Side-chain replacements in a minibinder against leucyl/phenylalanyl-tRNA--protein transferase

The starting design is a 63-residue minibinder that lays one strand alongside a strand of its target, bacterial leucyl/phenylalanyl-tRNA--protein transferase, and rests its third helix on the adjoining surface. All structures and binding effects described here are computed predictions, not measurements.

Target sequence: MGRLPPSLLLDAYSQGLFPMADEESSEIYWFSPDPRAIIPLDGLKISRSLRAVLSGNKFETTFDRAFEAVIEACSDRTSTWISDEISAAYIKLHKLGYAHSVECWHDGNLAGGLYGVSIGGAFFGESMFHRVSNASKVALVALVEYLNDHDFQMLDIQFLTPHLETLGAIEIPRPRYLKMLKSAVYNESKW

Starting design: MERPESFFAVKFTDLERLKERYGGDPEAYLEAIREAYRRRFGRAGESPEAEEIFRILVELFLR

This is the structural model for those sequences.
């Protein structure tokens, strides 16, 4: 299965393209949305209820501890966008140091998480899941804190959703996105 | 598939098939990609933005 080699994926992300599998046909398409969605790294919105959860010590967050479990859980929840071929490609990227996961644990069990790709100062959030209420949001908060602590320049999320909009996600025109992306990816790796 | 013409989407198998036929001539390959996109999405593929993406795809697949 050499259709998505790491070099193709990294070059594509750097040019604002990403792959998704069609739900019905399993056909892979290359996308470059206009507008494109991001989460401003200084603009994450934390609701009062989420802040209470973060203060309560219910969850522990880790990075890169269970990448395969995280992407598997995301594919179980997302019916078609993460095919077996796409999952295998991201696992290769993880082994090369370009794909990363955030795990959210509750009582030692994987309660939620997210994964994405890191190139220079850009992070491309691919998918998230939760098994316990708020766990994916907790993972997202941990990610944004990590990205800020490591001087990342952008957090891409491809498409706006109502869920991510409540957390501060916005749409920007693709030309503006591509300009930001070019600046971010020409940095040394920040992960 | 709910990606309208403002969301650029090019089918991977079209890129592979067109590369097999036209990959020896980058300009012919580019034209074939334009035509395939236009067949699926109409005139949305005639914008400067679409053209930029088609050229990126040619570079990615003909490396």
């Amino acid at each position: 299965m050499g259709r998505l080699p790491p070099s193709l994926l990294l070059d594509a992300y750097s040019q604002g393209l990403f792959p998704m599998a069609d739900e019905e046909s399993s056909e892979i398409y290359w996308f470059s949305p206009d507008p494109r969605a991001i989460i401003p790294l200084d603009g994450l919105k934390i609701s009062r209820s989420l802040r209470a959860v973060l203060s309560g010590n219910k969850f522990e967050t880790t990075f890169d501890r269970a990448f395969e479990a995280v992407i598997e859980a995301c594919s179980d929840r997302t019916s078609t966008w993460i095919s077996d071929e796409i999952s295998a490609a991201y696992i290769k990227l993880h082994k090369l140091g370009y794909a990363h996961s955030v795990e959210c644990w509750h009582d030692g069990n994987l309660a939620g998480g997210l994964y994405g790709v890191s190139i220079g100062g850009a992070f491309f959030g691919e998918s998230m899941f939760h098994r316990v209420s708020n766990a994916s949001k907790v993972a997202l908060v941990a990610l944004v804190e990590y990205l800020n602590d490591h001087d990342f320049q952008m957090l891409d999320i491809q498409f706006l959703t109502p869920h991510l909009e409540t957390l501060g996600a916005i749409e920007i025109p693709r030309p503006r996105y591509l300009k930001m992306l070019k600046s971010a990816v020409y940095n040394e790796s920040k992960w | 598939m709910e990606r309208p013409e403002s969301f650029f989407a090019v089918k991977f198998t079209d890129l592979e098939r067109l590369k097999e036929r036209y990959g020896g001539d980058p300009e012919a390959y580019l034209e074939a990609i334009r035509e395939a996109y236009r067949r699926r999405f109409g005139r949305a593929g005639e914008s400067p933005e679409a053209e930029e993406i088609f050229r990126i795809l040619v570079e990615l697949f003909l490396r």

Binder F8, V10 and F12 make backbone hydrogen bonds with target S32, W30 and I28, respectively. Between them, binder A9 lies against target Y29 and F31, and binder K11 against target E27 and Y29. Along the binder's third helix, I53 meets target S32 and R174, I56 meets target Q15 and L17, L60 meets target D11 and A12, and F61 meets target L8 and W30.

Each candidate carries replacements in the binder and is compared with the template, the best design so far, from which it is made.

1. Following I53D+L57N, the target is predicted to be bound far worse than by the template. In the third helix, binder I53 rests on target S32 and R174, while binder L57 only grazes target L17 and W30. The candidate has no reliable placement, so its contacts are unknown. Aspartate could in principle pair with arginine, but the cost of shielding two polar side chains from water probably dominates.

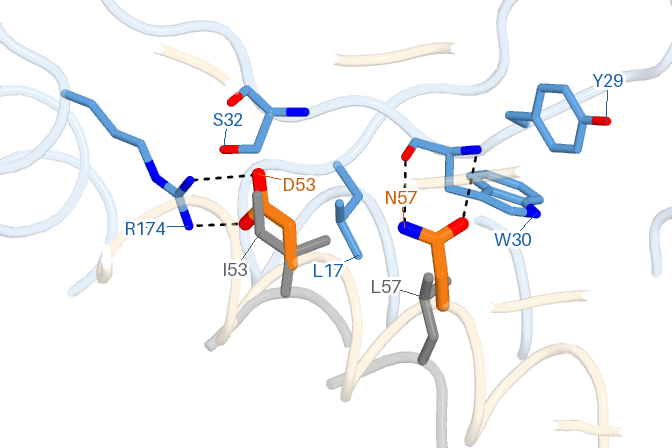
I53D+L57N, with old side chains in gray, new ones in orange, and target L17, Y29, W30, S32 and R174 in blue. Dashes in these pictures mark polar contacts in a single prediction; only those that persist from model to model count as bonds in the text.

2. The L60V variant is predicted to bind more tightly than the template. This third-helix position keeps its contacts with target D11 and A12 and adds target Q15. Binder L57 now settles on target L17, and binder E59 hydrogen-bonds to target Q15, suggesting that the shorter side chain lets the helix sit closer. The candidate becomes the template.

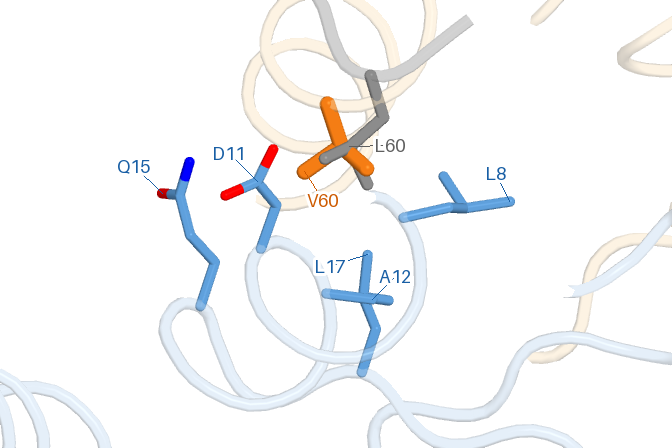
L60V beside target L8, D11, A12, Q15 and L17.

3. L57M makes essentially no difference to predicted complex formation. Methionine, similar to leucine in size and also nonpolar, takes over the third helix's contact with target L17. Binder A9 picks up a contact with target Y29, without evident benefit, and the template is retained.

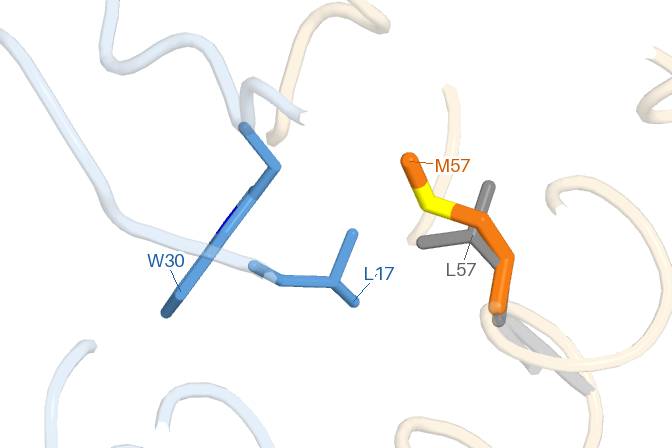
L57M with target L17 and W30.

4. For V10I+K11R, computed binding is improved relative to the template. In the binder strand, I10 preserves the backbone hydrogen bond to target W30. Binder R11 lies against target E27 and Y29 as lysine does, but also forms a salt bridge with that glutamate, and binder F12 gains contact with target L4. The salt bridge is a plausible contributor, although neither replacement is tested alone. Both are carried forward.

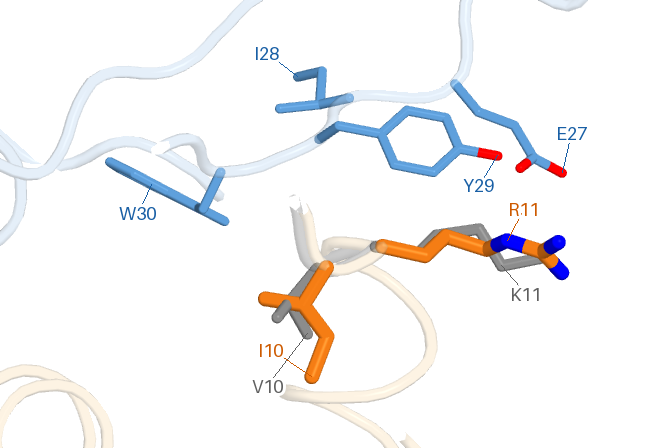
V10I+K11R alongside target E27, I28, Y29 and W30.

5. With S6T+I10M+F12W, the target is expected to be held far less well than by the template. Binder loop residue T6 still hydrogen-bonds to the backbone of target D34 and adds a bond to target R174, while binder M10 maintains the strand pairing. Binder W12, in the first helix, gains a hydrogen bond to the backbone of target R3 but loses target L4. These modest changes do not explain so large a loss.

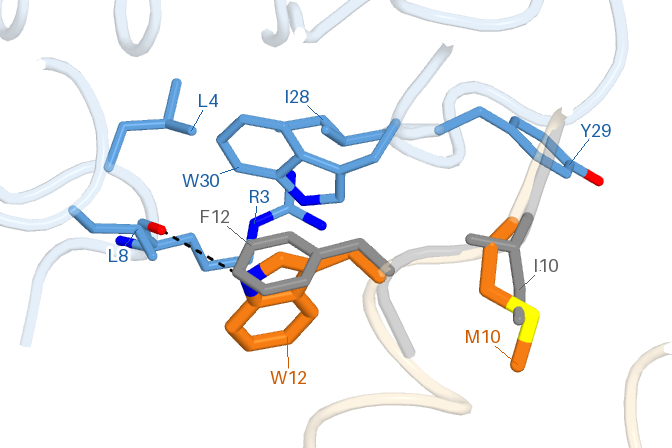
I10M and F12W among target R3, L4, L8, I28, Y29 and W30.

6. The F8L+A9L+L15F variant binds far less tightly than the template in the prediction. In the template, binder F8 pairs with the backbone of target S32 just before the strand, binder A9 touches target F31, and binder L15 reaches target W30 from the first helix. No dependable complex emerges for the candidate, so the loss cannot be traced to a particular contact.

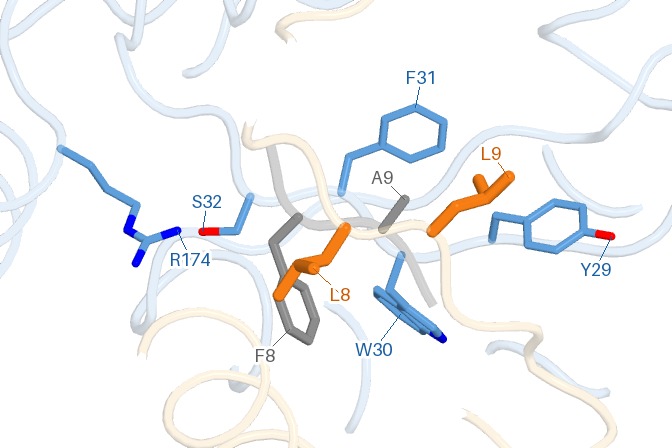
F8L and A9L near target Y29, W30, F31, S32 and R174.

7. The modelled consequence of R11A+L15V+F61M for complex formation is a large loss. Binder A11 keeps target Y29 but gives up target E27 and the salt bridge. Binder V15 and M61 both lose target W30, and the methionine scarcely reaches target L8. The binder shifts, breaking its hydrogen bonds to target D34 and Q15. Uncovering the tryptophan and removing the charge pair may both contribute.

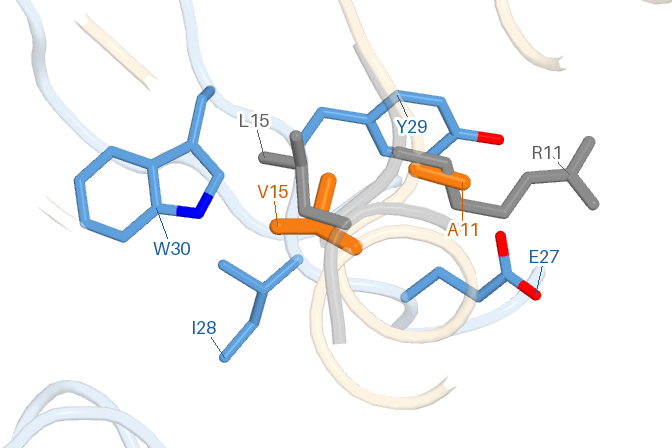
R11A and L15V with target E27, I28, Y29 and W30.

8. For F8Y+F61V, predicted binding is greatly weakened relative to the template. Tyrosine adds a hydroxyl to the binder residue paired with target S32, and valine removes the ring that covers target L8 and W30. Valine may be too short for that nonpolar patch, but the candidate's position on the target is too uncertain to confirm this.

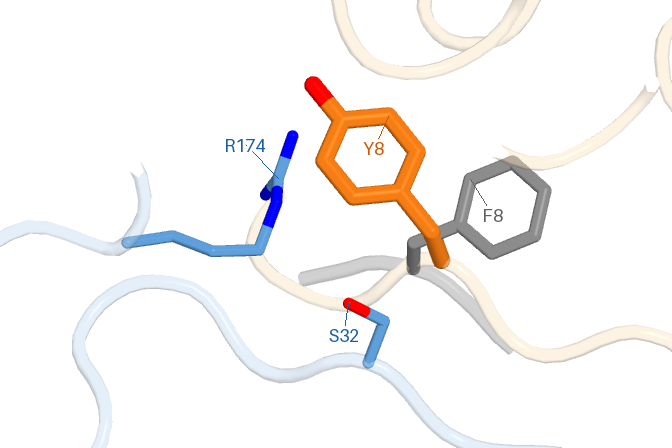
F8Y beside target S32 and R174.

9. Following A9L+F12Q+K19R, the target is predicted to be bound about as well as by the template. Binder L9 adds target Y29 to its contact with target F31. Binder Q12 stays on target I28 and W30, exchanging nonpolar contact with target R3 and L4 for hydrogen bonds to target W30 and the backbone of target R3. Binder position 19, in the first helix, makes no lasting contact before or after. Binder L15 loses target W30 and binder V60 loses target Q15, so gains and losses may cancel. The template is retained.

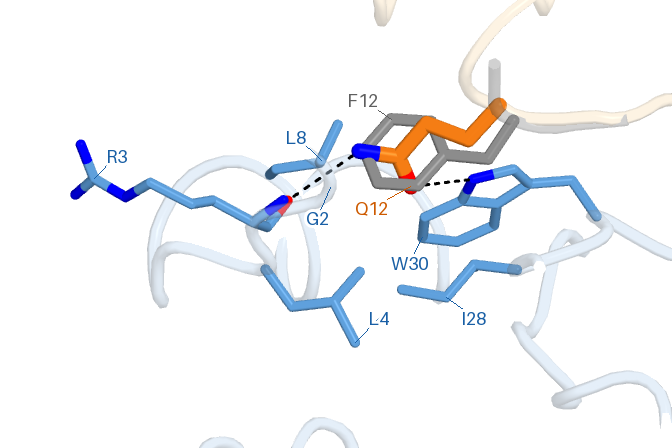
F12Q among target G2, R3, L4, L8, I28 and W30.

10. The F8L+I53L variant is computed to bind far less tightly than the template. Binder position 8 keeps its backbone bond to target S32, and binder position 53 still touches target R174. Elsewhere, binder L15 parts from target W30. The contacts leave the size of the effect largely unexplained, though the phenylalanine ring may help support the loop leading into the strand.

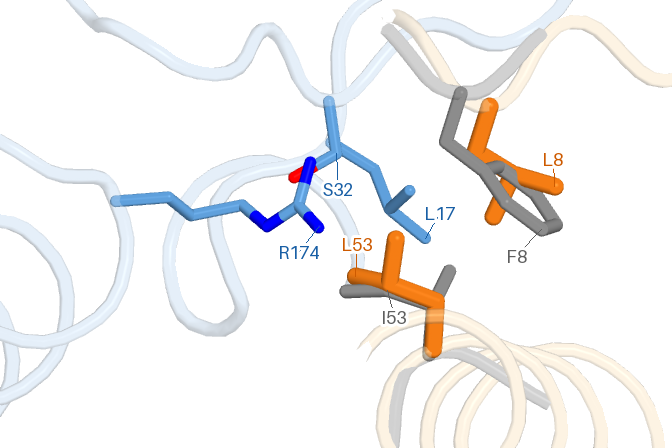
F8L+I53L with target L17, S32 and R174.

11. A9L+V60I brings a large predicted loss in complex formation. Binder L9 again spans target Y29 and F31. Binder I60 keeps target D11 and A12 but loses target Q15, whose hydrogen bond with binder E59 also disappears. This resembles the starting arrangement with leucine and suggests that even one extra carbon holds the helix away, although A9L may share responsibility.

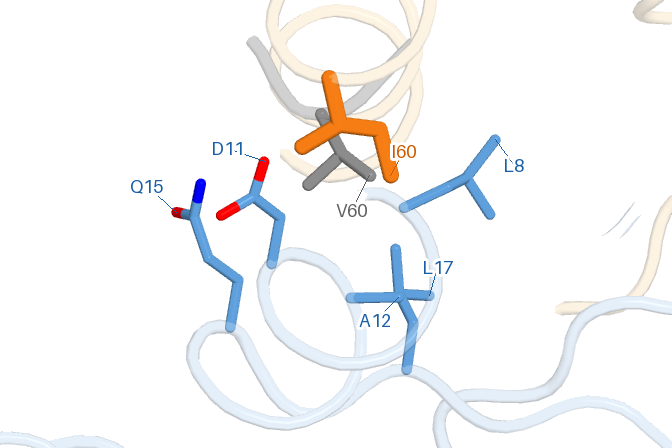
V60I beside target L8, D11, A12, Q15 and L17.

12. For I10V+R11S+E52N, modelled binding is much weaker than the template's. Binder position 10 returns to its starting valine, serine at binder position 11 cannot form the salt bridge to target E27, and the third helix loses a charge at E52, which only brushes target L178. Loss of the arginine is a plausible cause, but there is no trustworthy bound structure in which to check it.

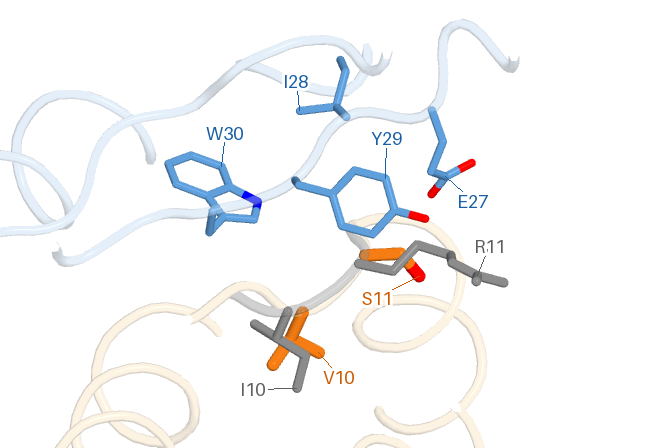
I10V and R11S alongside target E27, I28, Y29 and W30.

13. After F8I+A9E+F12I, the target is expected to be bound far worse than by the template. The binder phenylalanines flanking the strand, paired with target S32 and I28, both become beta-branched, and a negative charge replaces the alanine facing target F31. Any of these could disturb the strand pairing. The candidate cannot be placed with confidence, so the cause remains open.

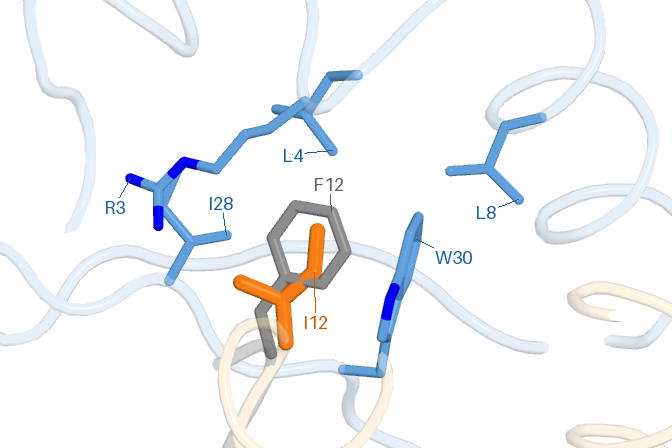
F12I among target R3, L4, L8, I28 and W30.

14. The S6R+F12H variant is predicted to bind more tightly than the template. Binder R6 loses serine's backbone bond to target D34 and only skims target D34 and P35. Binder H12 gives up packing against target R3 and L4, stays on target I28 and W30, and hydrogen-bonds to target W30 and the backbone of target R3. Histidine may combine the flat ring of phenylalanine with the polar bonds seen for glutamine, but its effect is not isolated. Both replacements enter the template.

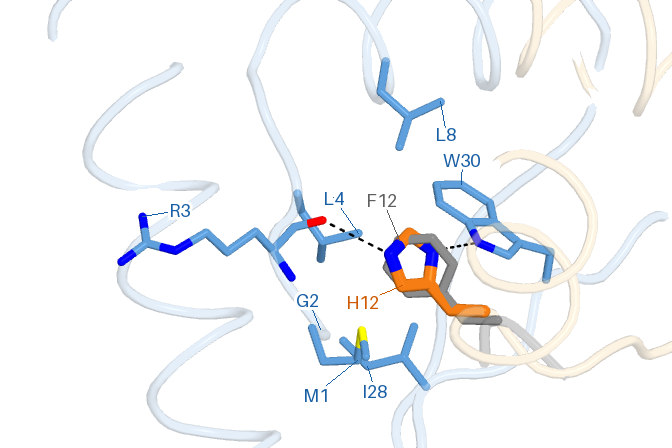
F12H with target M1, G2, R3, L4, L8, I28 and W30.

15. The computed effect of R11W+F61I+R63H on complex formation is a large loss. Binder W11 still lies on target E27 and Y29 but forms no salt bridge, and the binder's terminal H63 forfeits the one with target D11. Binder I61 leaves target W30 and hardly reaches target L8. New hydrogen bonds from binder R6 and T13 to target D34 and R3, respectively, apparently do not compensate.

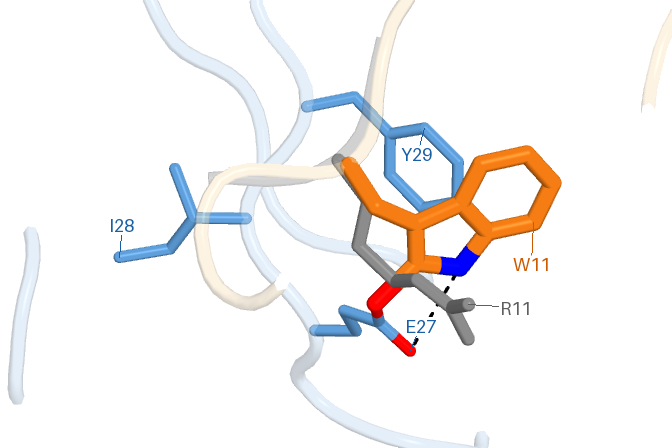
R11W beside target E27, I28 and Y29.

16. For A9K+I53F+E59L, predicted binding is greatly improved relative to the template. Binder K9 extends across target Y29 as well as F31. In the third helix, binder F53 keeps target S32 and exchanges target R174 for the nonpolar target L17, while binder L59 leans on target Q15 in place of hydrogen-bonding to it. Binder M1, R6 and F8 gain contacts with target F31, P35 and D34, respectively. Broader packing probably underlies the gain, which belongs to the three replacements jointly. All are kept.

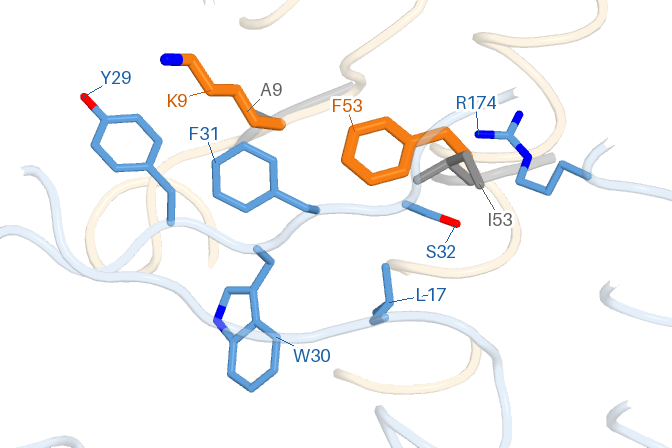
A9K and I53F with target L17, Y29, W30, F31, S32 and R174.

The best design overall is candidate 16, which carries S6R+A9K+V10I+K11R+F12H+I53F+E59L+L60V. Its interface is modelled with confidence, and it is predicted to bind far better than the starting design.

Final design: MERPERFFKIRHTDLERLKERYGGDPEAYLEAIREAYRRRFGRAGESPEAEEFFRILVLVFLR

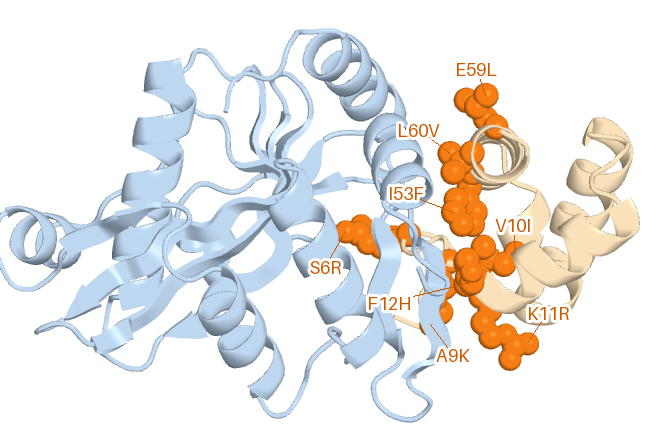
The whole final complex, with the target in pale blue, the binder in pale orange, and side chains that differ from the start as orange spheres.

Against this target, the predictions favor a binder whose positions 8, 10 and 12 pair with the backbone of target S32, W30 and I28. Side-chain preferences are more tentative, because most replacements occur in groups. The favored binder has phenylalanine at 8, which in the final complex lies against target P33, D34 and R174, lysine at 9 across target Y29 and F31, and isoleucine at 10. At 12 it has histidine, a compact ring that can both pack and hydrogen-bond. Binder arginines at 6, 11 and 63 pair with target E171, E27 and D11.

On the binder's third helix, the predictions favor nonpolar side chains of particular sizes: phenylalanine at 53 and leucine or methionine at 57 against target L17, isoleucine at 56 and leucine at 59 against target Q15, and phenylalanine at 61 over target L8 and W30. The small valine at 60, facing target D11, A12 and Q15, is the only gain shown by a single replacement. The binder changes to avoid are those that accompany large predicted losses: replacing phenylalanine at 8 or 61, removing the positive charge at 11, placing tryptophan or isoleucine at 12, enlarging the valine at 60, and making 53 and 57 polar.